Researcher: What are we starting from, and how does it sit?

The target, a DUF397 domain-containing protein from Streptomyces: MTDPSSSTPDRPLPTSAEDALEIARMTYSPVWPDGTPAPLKVLEFDIGYLVYPKLPPHPRTTSTGERRRPRNPGGTCVVVSKDTGEVSSVSLRPPSDAIALYRKFYRPDTL

The starting design, a 69-residue minibinder: SDEELAEDLLYFYQNEFEENAKSKEEGIKFLVKGLKEAAKFKGLSEEEAKKIMKDYIKDFLEFIEEYLQ

Co-folded model of the target and the binder:
Amino acid sequence: MTDPSSSTPDRPLPTSAEDALEIARMTYSPVWPDGTPAPLKVLEFDIGYLVYPKLPPHPRTTSTGERRRPRNPGGTCVVVSKDTGEVSSVSLRPPSDAIALYRKFYRPDTL
Amino acid sequence: SDEELAEDLLYFYQNEFEENAKSKEEGIKFLVKGLKEAAKFKGLSEEEAKKIMKDYIKDFLEFIEEYLQ
């Protein structure tokens, strides 16, 4: 008999990157500046799936010949937990850094 | 794919470089961080990662030279 206070609703757990994408898309729909939906990418790690937007190609110069300074696309990425299926938001960072933030804030038990 | 991961890491670490680095030495530090990350996610040694990340290394070094002039 499962403990009803365990906070395990009837949400499916991800068993693959495709599952994680489906779960993440329920609450995570980033768009590029032109308004088109950003395609999502998934990186699996030991306790979850990191889901982040496909980054646009980075032009080296602007249309005026000025060197373009790359900027973070802004916003967040998310982690879908393998244990619960919960979607947790962290700032959009290089994947290893985003995973470290996820562990620090949401999963200190895994440190 | 390997090529897609390399493009993402190039984008992220070029941005980190522009935000933080004041020298070529610091820029190479960000380049190396991206290589280590690729090796981690692909399950490769750093030497194997360098082989699959040749374009990343080339593009990042060129970017550093252009940026610091």

Modeller: The structures and effects I describe all come from prediction, and real binding may differ. The binder has three helices. On the first, Asp8 pairs with the target's Lys41, Tyr11 lies against its Leu55 and His58, and Phe12 meets Leu55 and the stretch from Leu92 to Pro95. The second helix faces the target's Leu43 and Pro95 to Ile99, while acidic residues on the third pair with its Arg60.

Researcher: With aspartate in place of the binder's Glu37, is binding tightened or loosened?

Modeller: Tightened a great deal, the prediction says. Glu37, on the second helix, rests on the target's Pro95 and Ser96 and hydrogen-bonds to the serine's backbone. Aspartate gives up the packing but still bonds to Ser96, and the binder's Tyr13 now bonds to it too. The shorter acid may leave room for both partners. This candidate becomes the current lead.

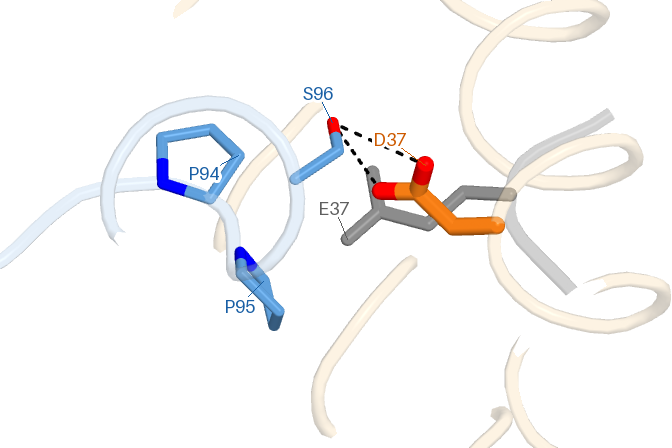
Aspartate in place of Glu37 near the target's Pro94, Pro95 and Ser96, with the old side chain gray, the new one orange and target residues blue. Dashes in these pictures mark polar contacts in a single prediction; the text follows the consensus of the predictions, so the two can differ.

Researcher: Is leucine in place of Phe12, with glutamate back in place of Asp37, bad news for binding?

Modeller: Yes, very bad news in the prediction, so the lead stands. In the lead, Phe12 spreads over the target's Tyr52, Leu55 and Leu92 to Pro95, and Asp37 bonds to Ser96. This candidate finds no reliable placement, so I cannot describe new contacts or divide the blame.

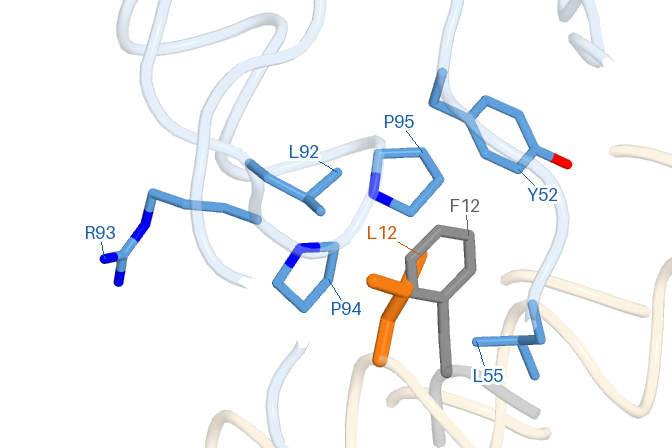
Leucine in place of Phe12, with the target's Tyr52, Leu55 and Leu92 to Pro95.

Researcher: Are leucine in place of Gln14 and lysine in place of Glu19 likely to be harmful?

Modeller: No, they are predicted to be beneficial. Both sit on the first helix. Gln14 only grazes the target's His58, whereas leucine packs against it. Position 19 remains marginal, brushing the target's Pro70 instead of Asn72. The binder's Tyr11 loses contact with Pro73, but its Glu16 no longer sits near the like-charged target Asp97. Better packing or less repulsion could explain the gain. Both edits are carried forward.

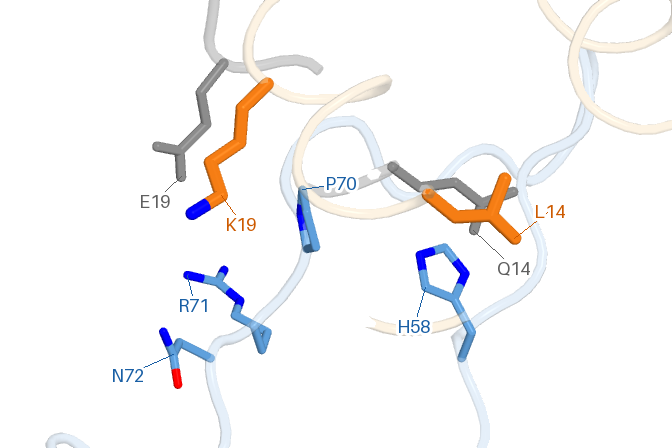
Leucine in place of Gln14 and lysine in place of Glu19, with the target's His58, Pro70, Arg71 and Asn72.

Researcher: Would isoleucine in place of Leu9 and phenylalanine in place of Tyr13 leave it binding any differently from the current lead?

Modeller: Yes, far more weakly, by prediction, and neither is kept. In the lead, Leu9 just reaches the target's Pro95, while Tyr13 lies on Pro94 and bonds to Ser96. Phenylalanine lacks the hydroxyl for that bond, and isoleucine is less comfortable in a helix. Either might matter, but the candidate's position on the target is too uncertain to tell.

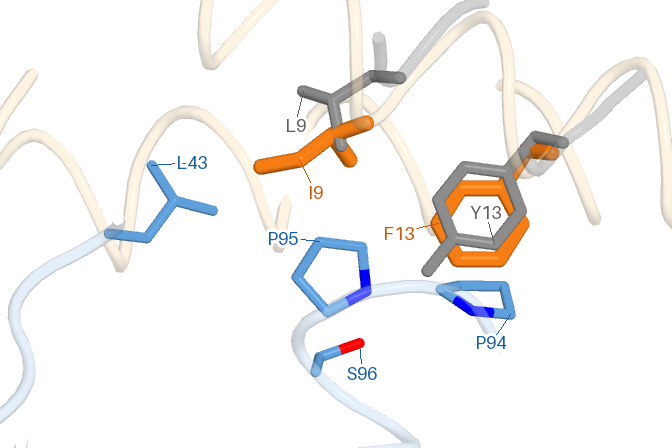
Phenylalanine in place of Tyr13 and isoleucine in place of Leu9, laid onto the earlier design's pose, with the target's Leu43, Pro94, Pro95 and Ser96.

Researcher: Should I worry about leucine in place of Phe12, glutamine in place of Leu14, glutamate in place of Asp37 and tyrosine in place of Phe63?

Modeller: Yes, binding is predicted to worsen sharply. Leu12 loses the target's Tyr52, Leu92 and Pro95. Gln14 hydrogen-bonds to His58 instead of packing on it, and Tyr63, on the third helix, leaves His58 for Pro70. Glu37 returns to Pro95 and Ser96, and the binder's Tyr13 loses its bond to that serine, which fits the idea that the longer acid crowds it out. No single edit is isolated, and the lead stays.

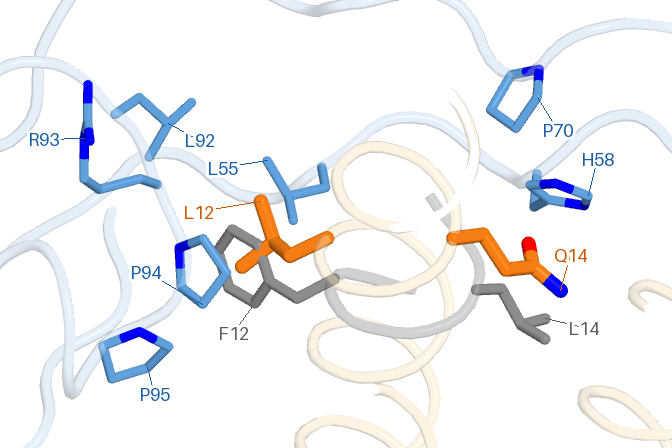
Leucine in place of Phe12 and glutamine in place of Leu14, with the target's Leu55, His58, Pro70 and Leu92 to Pro95.

Researcher: Take leucine in place of Phe12, alanine in place of Gly34, isoleucine in place of Lys36 and glutamate in place of Asp37. Tighter or looser?

Modeller: Much looser, going by the prediction, so all are dropped. Gly34 and Lys36, on the second helix, have no lasting target contact in the lead, and the candidate has no dependable pose. The edits at 12 and 37 already fare badly as a pair, so this says little about the other two.

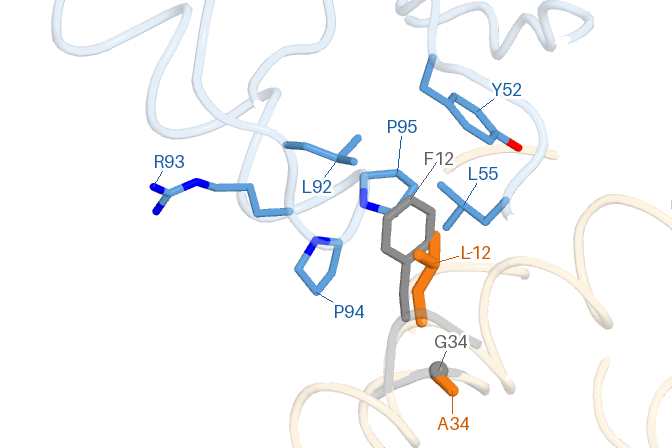
Leucine in place of Phe12 and alanine in place of Gly34, laid onto the earlier design's pose, with the target's Tyr52, Leu55 and Leu92 to Pro95.

Researcher: Is it bad news to have glutamate in place of Leu5, isoleucine in place of Glu7, and methionine in place of both Lys33 and Phe63?

Modeller: Yes, the predicted loss is large, and the lead holds. In the lead, Leu5 packs against the target's Leu43 and Phe63 against His58, while Glu7 and Lys33 form salt bridges with its Lys54 and Asp97. The edits remove both of those binder charges and put a new one beside a greasy partner. With no trustworthy pose, I cannot say which matters most.

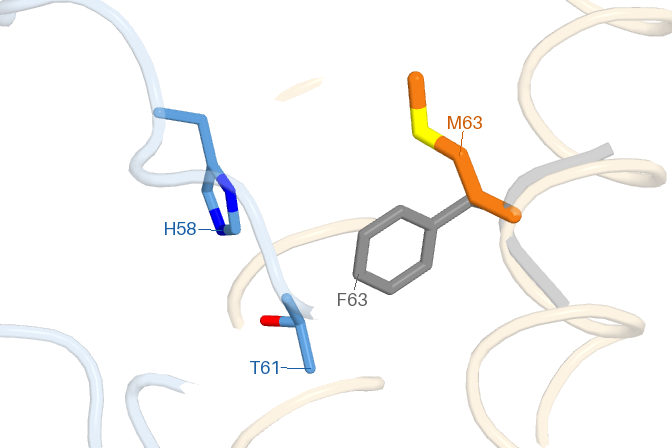
Methionine in place of Phe63, laid onto the earlier design's pose, with the target's His58 and Thr61.

Researcher: Is histidine in place of Phe63, alone, likely to be harmful?

Modeller: Yes, it is predicted to be very harmful, and it is not kept. Phe63 packs on the target's His58, but with histidine the binder has no convincing placement. A smaller, more polar ring may pack less well, against either the target or the binder's own helices.

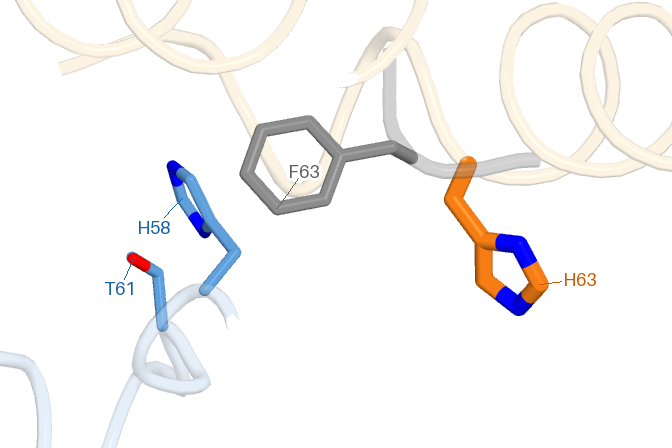
Histidine in place of Phe63, laid onto the earlier design's pose, with the target's His58 and Thr61.

Researcher: Would tyrosine in place of Glu4, phenylalanine in place of Tyr11, methionine in place of Leu14 and leucine in place of Glu18 make any difference?

Modeller: Yes, predicted binding is far weaker, so the lead is unchanged. Along the first helix, position 4 shifts from the target's Lys41 to Lys54. Phe11 keeps Leu55 and His58 and adds Pro70, Arg71 and Pro73. Met14 and Leu18 both move to Pro70, giving up packing and a hydrogen bond, respectively, at His58. The extra nonpolar contact may not repay the loss of two acids near a basic surface.

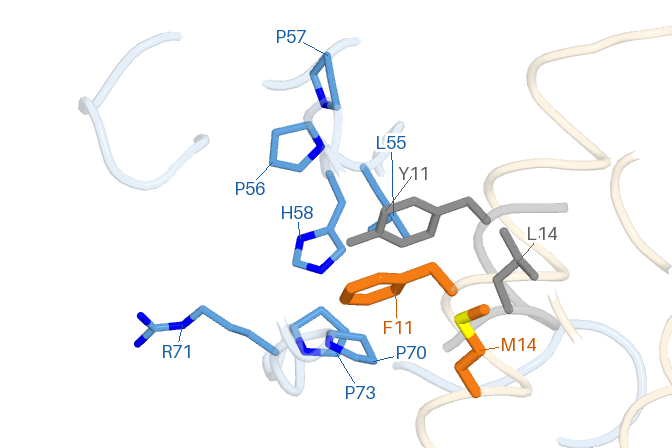
Phenylalanine in place of Tyr11 and methionine in place of Leu14, with the target's Leu55 to His58, Pro70, Arg71 and Pro73.

Researcher: Should I be worried by just leucine in place of Phe12 and glutamine in place of Leu14?

Modeller: No, they seem to leave predicted binding alone, though they do not displace the lead. Leu12 loses the target's Tyr52 and Pro95 but still covers Leu55 and Leu92 to Pro94. Gln14 has no stable contact, and the binder's Asp8 gains one with Leu55. So leucine is tolerable here, which casts suspicion on Glu37, present in each earlier Leu12 candidate, perhaps acting in combination with it.

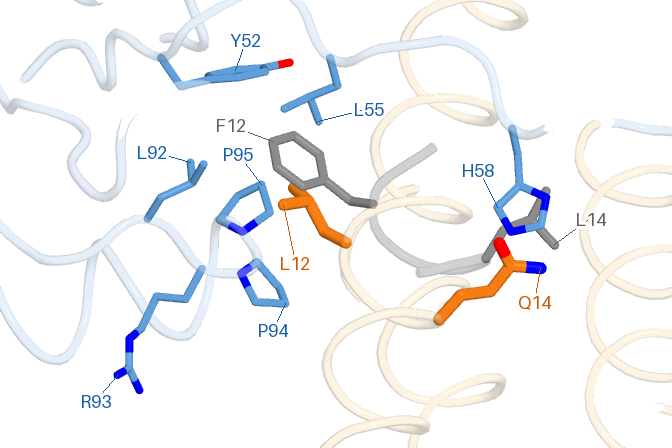
Leucine in place of Phe12 and glutamine in place of Leu14, with the target's Tyr52, Leu55, His58 and Leu92 to Pro95.

Researcher: With valine in place of Asn15, phenylalanine in place of Lys40, isoleucine in place of Glu46 and valine in place of the binder's Ile52, does binding tighten or loosen?

Modeller: It tightens greatly, as modelled. Asn15 bonds to the target's His58 and touches Pro70, whereas valine packs on Pro70 and Asn72. Phe40, on the second helix, reaches the target's Phe45, where lysine made no lasting contact. Positions 46 and 52, on the third helix, stay off the interface. The binder's Glu4 and Asp8 gain contact with Lys54, and Asp8 trades its Lys41 salt bridge for a hydrogen bond to the Leu55 backbone. The new nonpolar packing is a plausible cause, but the edits come as a set, and all four enter the lead.

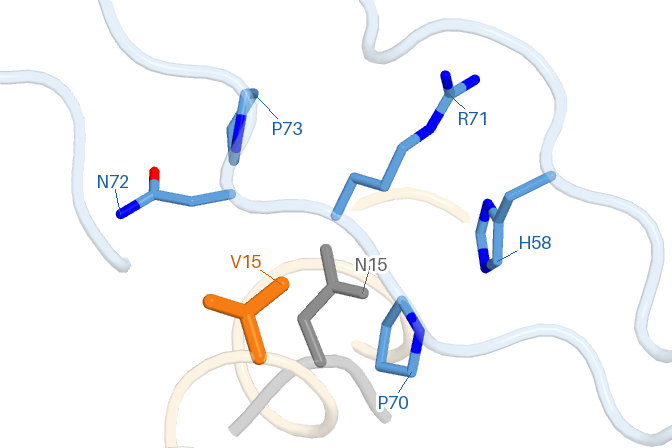
Valine in place of Asn15, with the target's His58 and Pro70 to Pro73.

Researcher: Is methionine in place of Tyr13 bad news?

Modeller: Yes, predicted binding falls steeply, so tyrosine stays. Methionine still lies on the target's Pro94 but loses the bond to Ser96. The binder's Glu4 and Asp8 also lose their packing on Lys54 and the Leu55 backbone bond, despite new contacts at Pro70 and Arg71 further along the helix. Since the phenylalanine candidate also lacks the hydroxyl, I infer that it helps hold this helix in position.

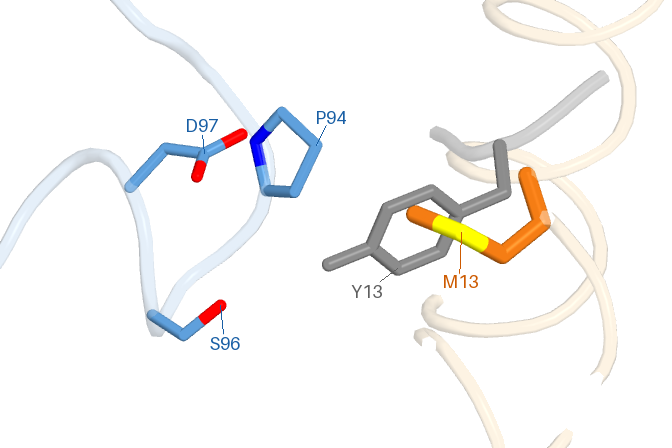
Methionine in place of Tyr13, with the target's Pro94, Ser96 and Asp97.

Researcher: Are asparagine in place of Val15 and tyrosine in place of Glu66 likely to do harm?

Modeller: Yes, they are predicted to weaken binding, and the lead remains. Asn15 keeps the target's Pro70 but swaps Asn72 for Pro73. Glu66, on the third helix, rests against the target's Arg67, while tyrosine finds no steady partner. The binder's Asp8 also loses its Leu55 backbone bond. Either edit could be responsible.

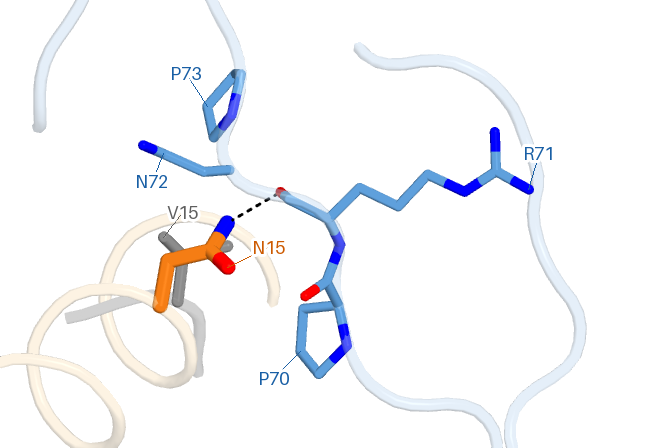
Asparagine in place of Val15, with the target's Pro70 to Pro73.

Researcher: Would threonine in place of Ser23 bind any differently from the current lead?

Modeller: No, essentially the same in the prediction, so serine stays. This loop position makes no regular target contact with either residue. The binder's Phe63 slips off the target's Pro70, at no evident cost.

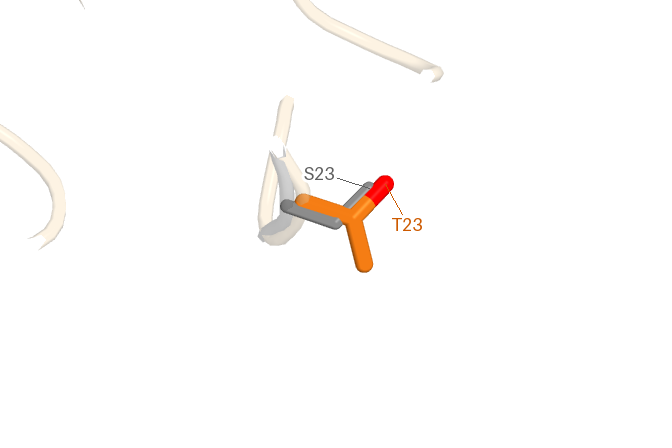
Threonine in place of Ser23, with no target residue close enough to draw.

Researcher: Need I worry about lysine in place of Phe12, aspartate in place of Lys19, asparagine in place of Asp59 and leucine in place of Glu66?

Modeller: Yes, binding is expected to become much worse, and none is adopted. No credible pose emerges. Lysine would put a charge into the largely nonpolar patch that Phe12 covers, and asparagine cannot keep Asp59's salt bridge with the target's Arg60. In the lead, Glu66 lies on the target's Arg67 and Lys19 merely skims Asn72. The buried charge is a suspect, but it is not isolated.

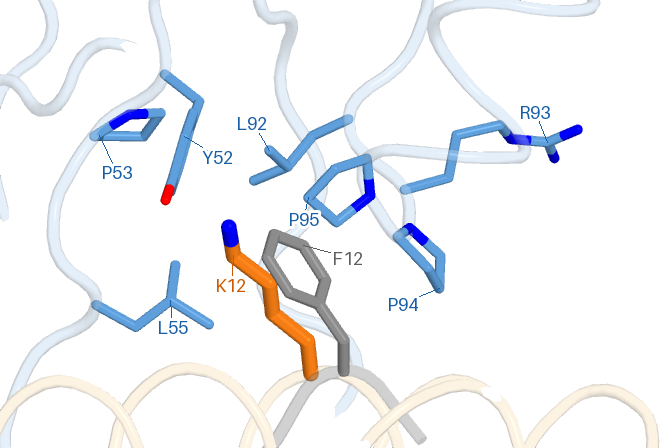
Lysine in place of Phe12, with the target's Tyr52, Pro53, Leu55 and Leu92 to Pro95.

Researcher: With aspartate in place of Glu62 and phenylalanine in place of the binder's Tyr67, is it tighter or looser?

Modeller: Seemingly neither, by prediction, so the lead is retained. Both lie on the third helix. Glu62 has no persistent contact, and aspartate only brushes the target's Arg60. Phe67 keeps tyrosine's contact with the target's Arg67 and adds Arg69 and Pro70, with no apparent reward.

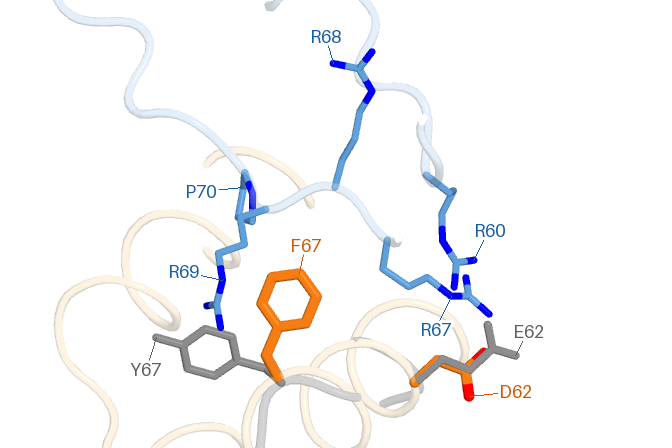
Phenylalanine in place of Tyr67 and aspartate in place of Glu62, with the target's Arg60 and Arg67 to Pro70.

Researcher: Is alanine in place of Gly34, by itself, bad news?

Modeller: Yes, very bad for predicted binding, so glycine stays. Neither residue steadily touches the target, so direct contacts do not explain it. The binder's Tyr11 gains Pro70, but Glu4 leaves Lys54 and Asp8 loses its Leu55 backbone bond. Perhaps the added methyl group nudges the helices out of position.

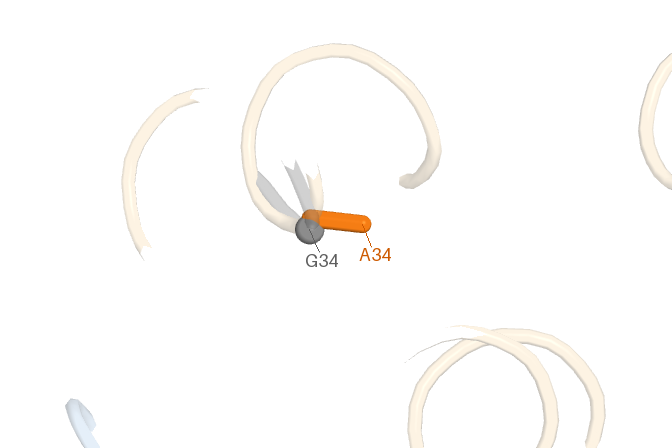
Alanine in place of Gly34, with no target residue close enough to draw.

Researcher: Which design comes out best overall?

Modeller: The current lead, which carries Leu14, Val15, Lys19, Asp37, Phe40, Ile46 and Val52. It is predicted to bind far better than the starting design, with a confidently modelled interface.

Its sequence is: SDEELAEDLLYFYLVEFEKNAKSKEEGIKFLVKGLKDAAFFKGLSIEEAKKVMKDYIKDFLEFIEEYLQ

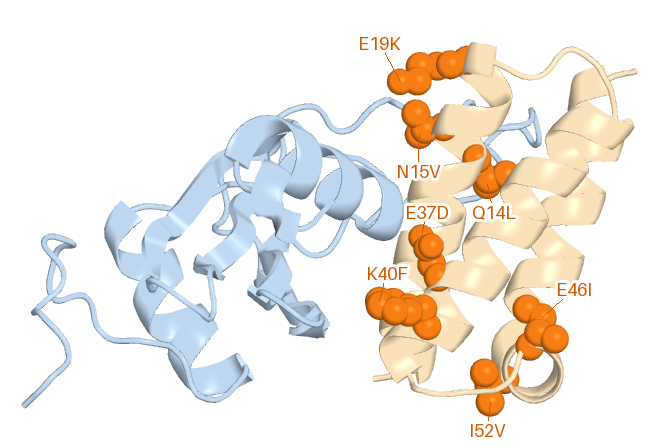
The final complex, with the target pale blue, the binder pale orange and the side chains that differ from the start as orange spheres.

Researcher: What does this target want from a binder?

Modeller: The predictions favor a nonpolar centre with well-placed polar partners around it. Binder position 12 suits a hydrophobic side chain over the target's Leu55 and Leu92 to Pro95, with phenylalanine covering more than leucine. Tyrosine at 13 and the short acid at 37 share the target's Ser96. Phenylalanine is favored at 63, by the target's Arg67 and Pro70. The best design also sets Tyr11 on Leu55 and His58, Leu14 and Val15 on Pro70, Phe40 on Phe45 and Phe41 on Leu43, Pro95 and Ile99, though none of these is tested alone.

Around the edge, binder acids at 4, 7, 8, 18 and 59 meet the target's Lys41, Lys54, Arg69 and Arg60, and the binder's Lys33 meets Asp97. The predictions argue against glutamate at 37, methionine at 13, histidine at 63 and even alanine at 34. Less directly, they discourage putting a charge at 12 or stripping the edge of its charges.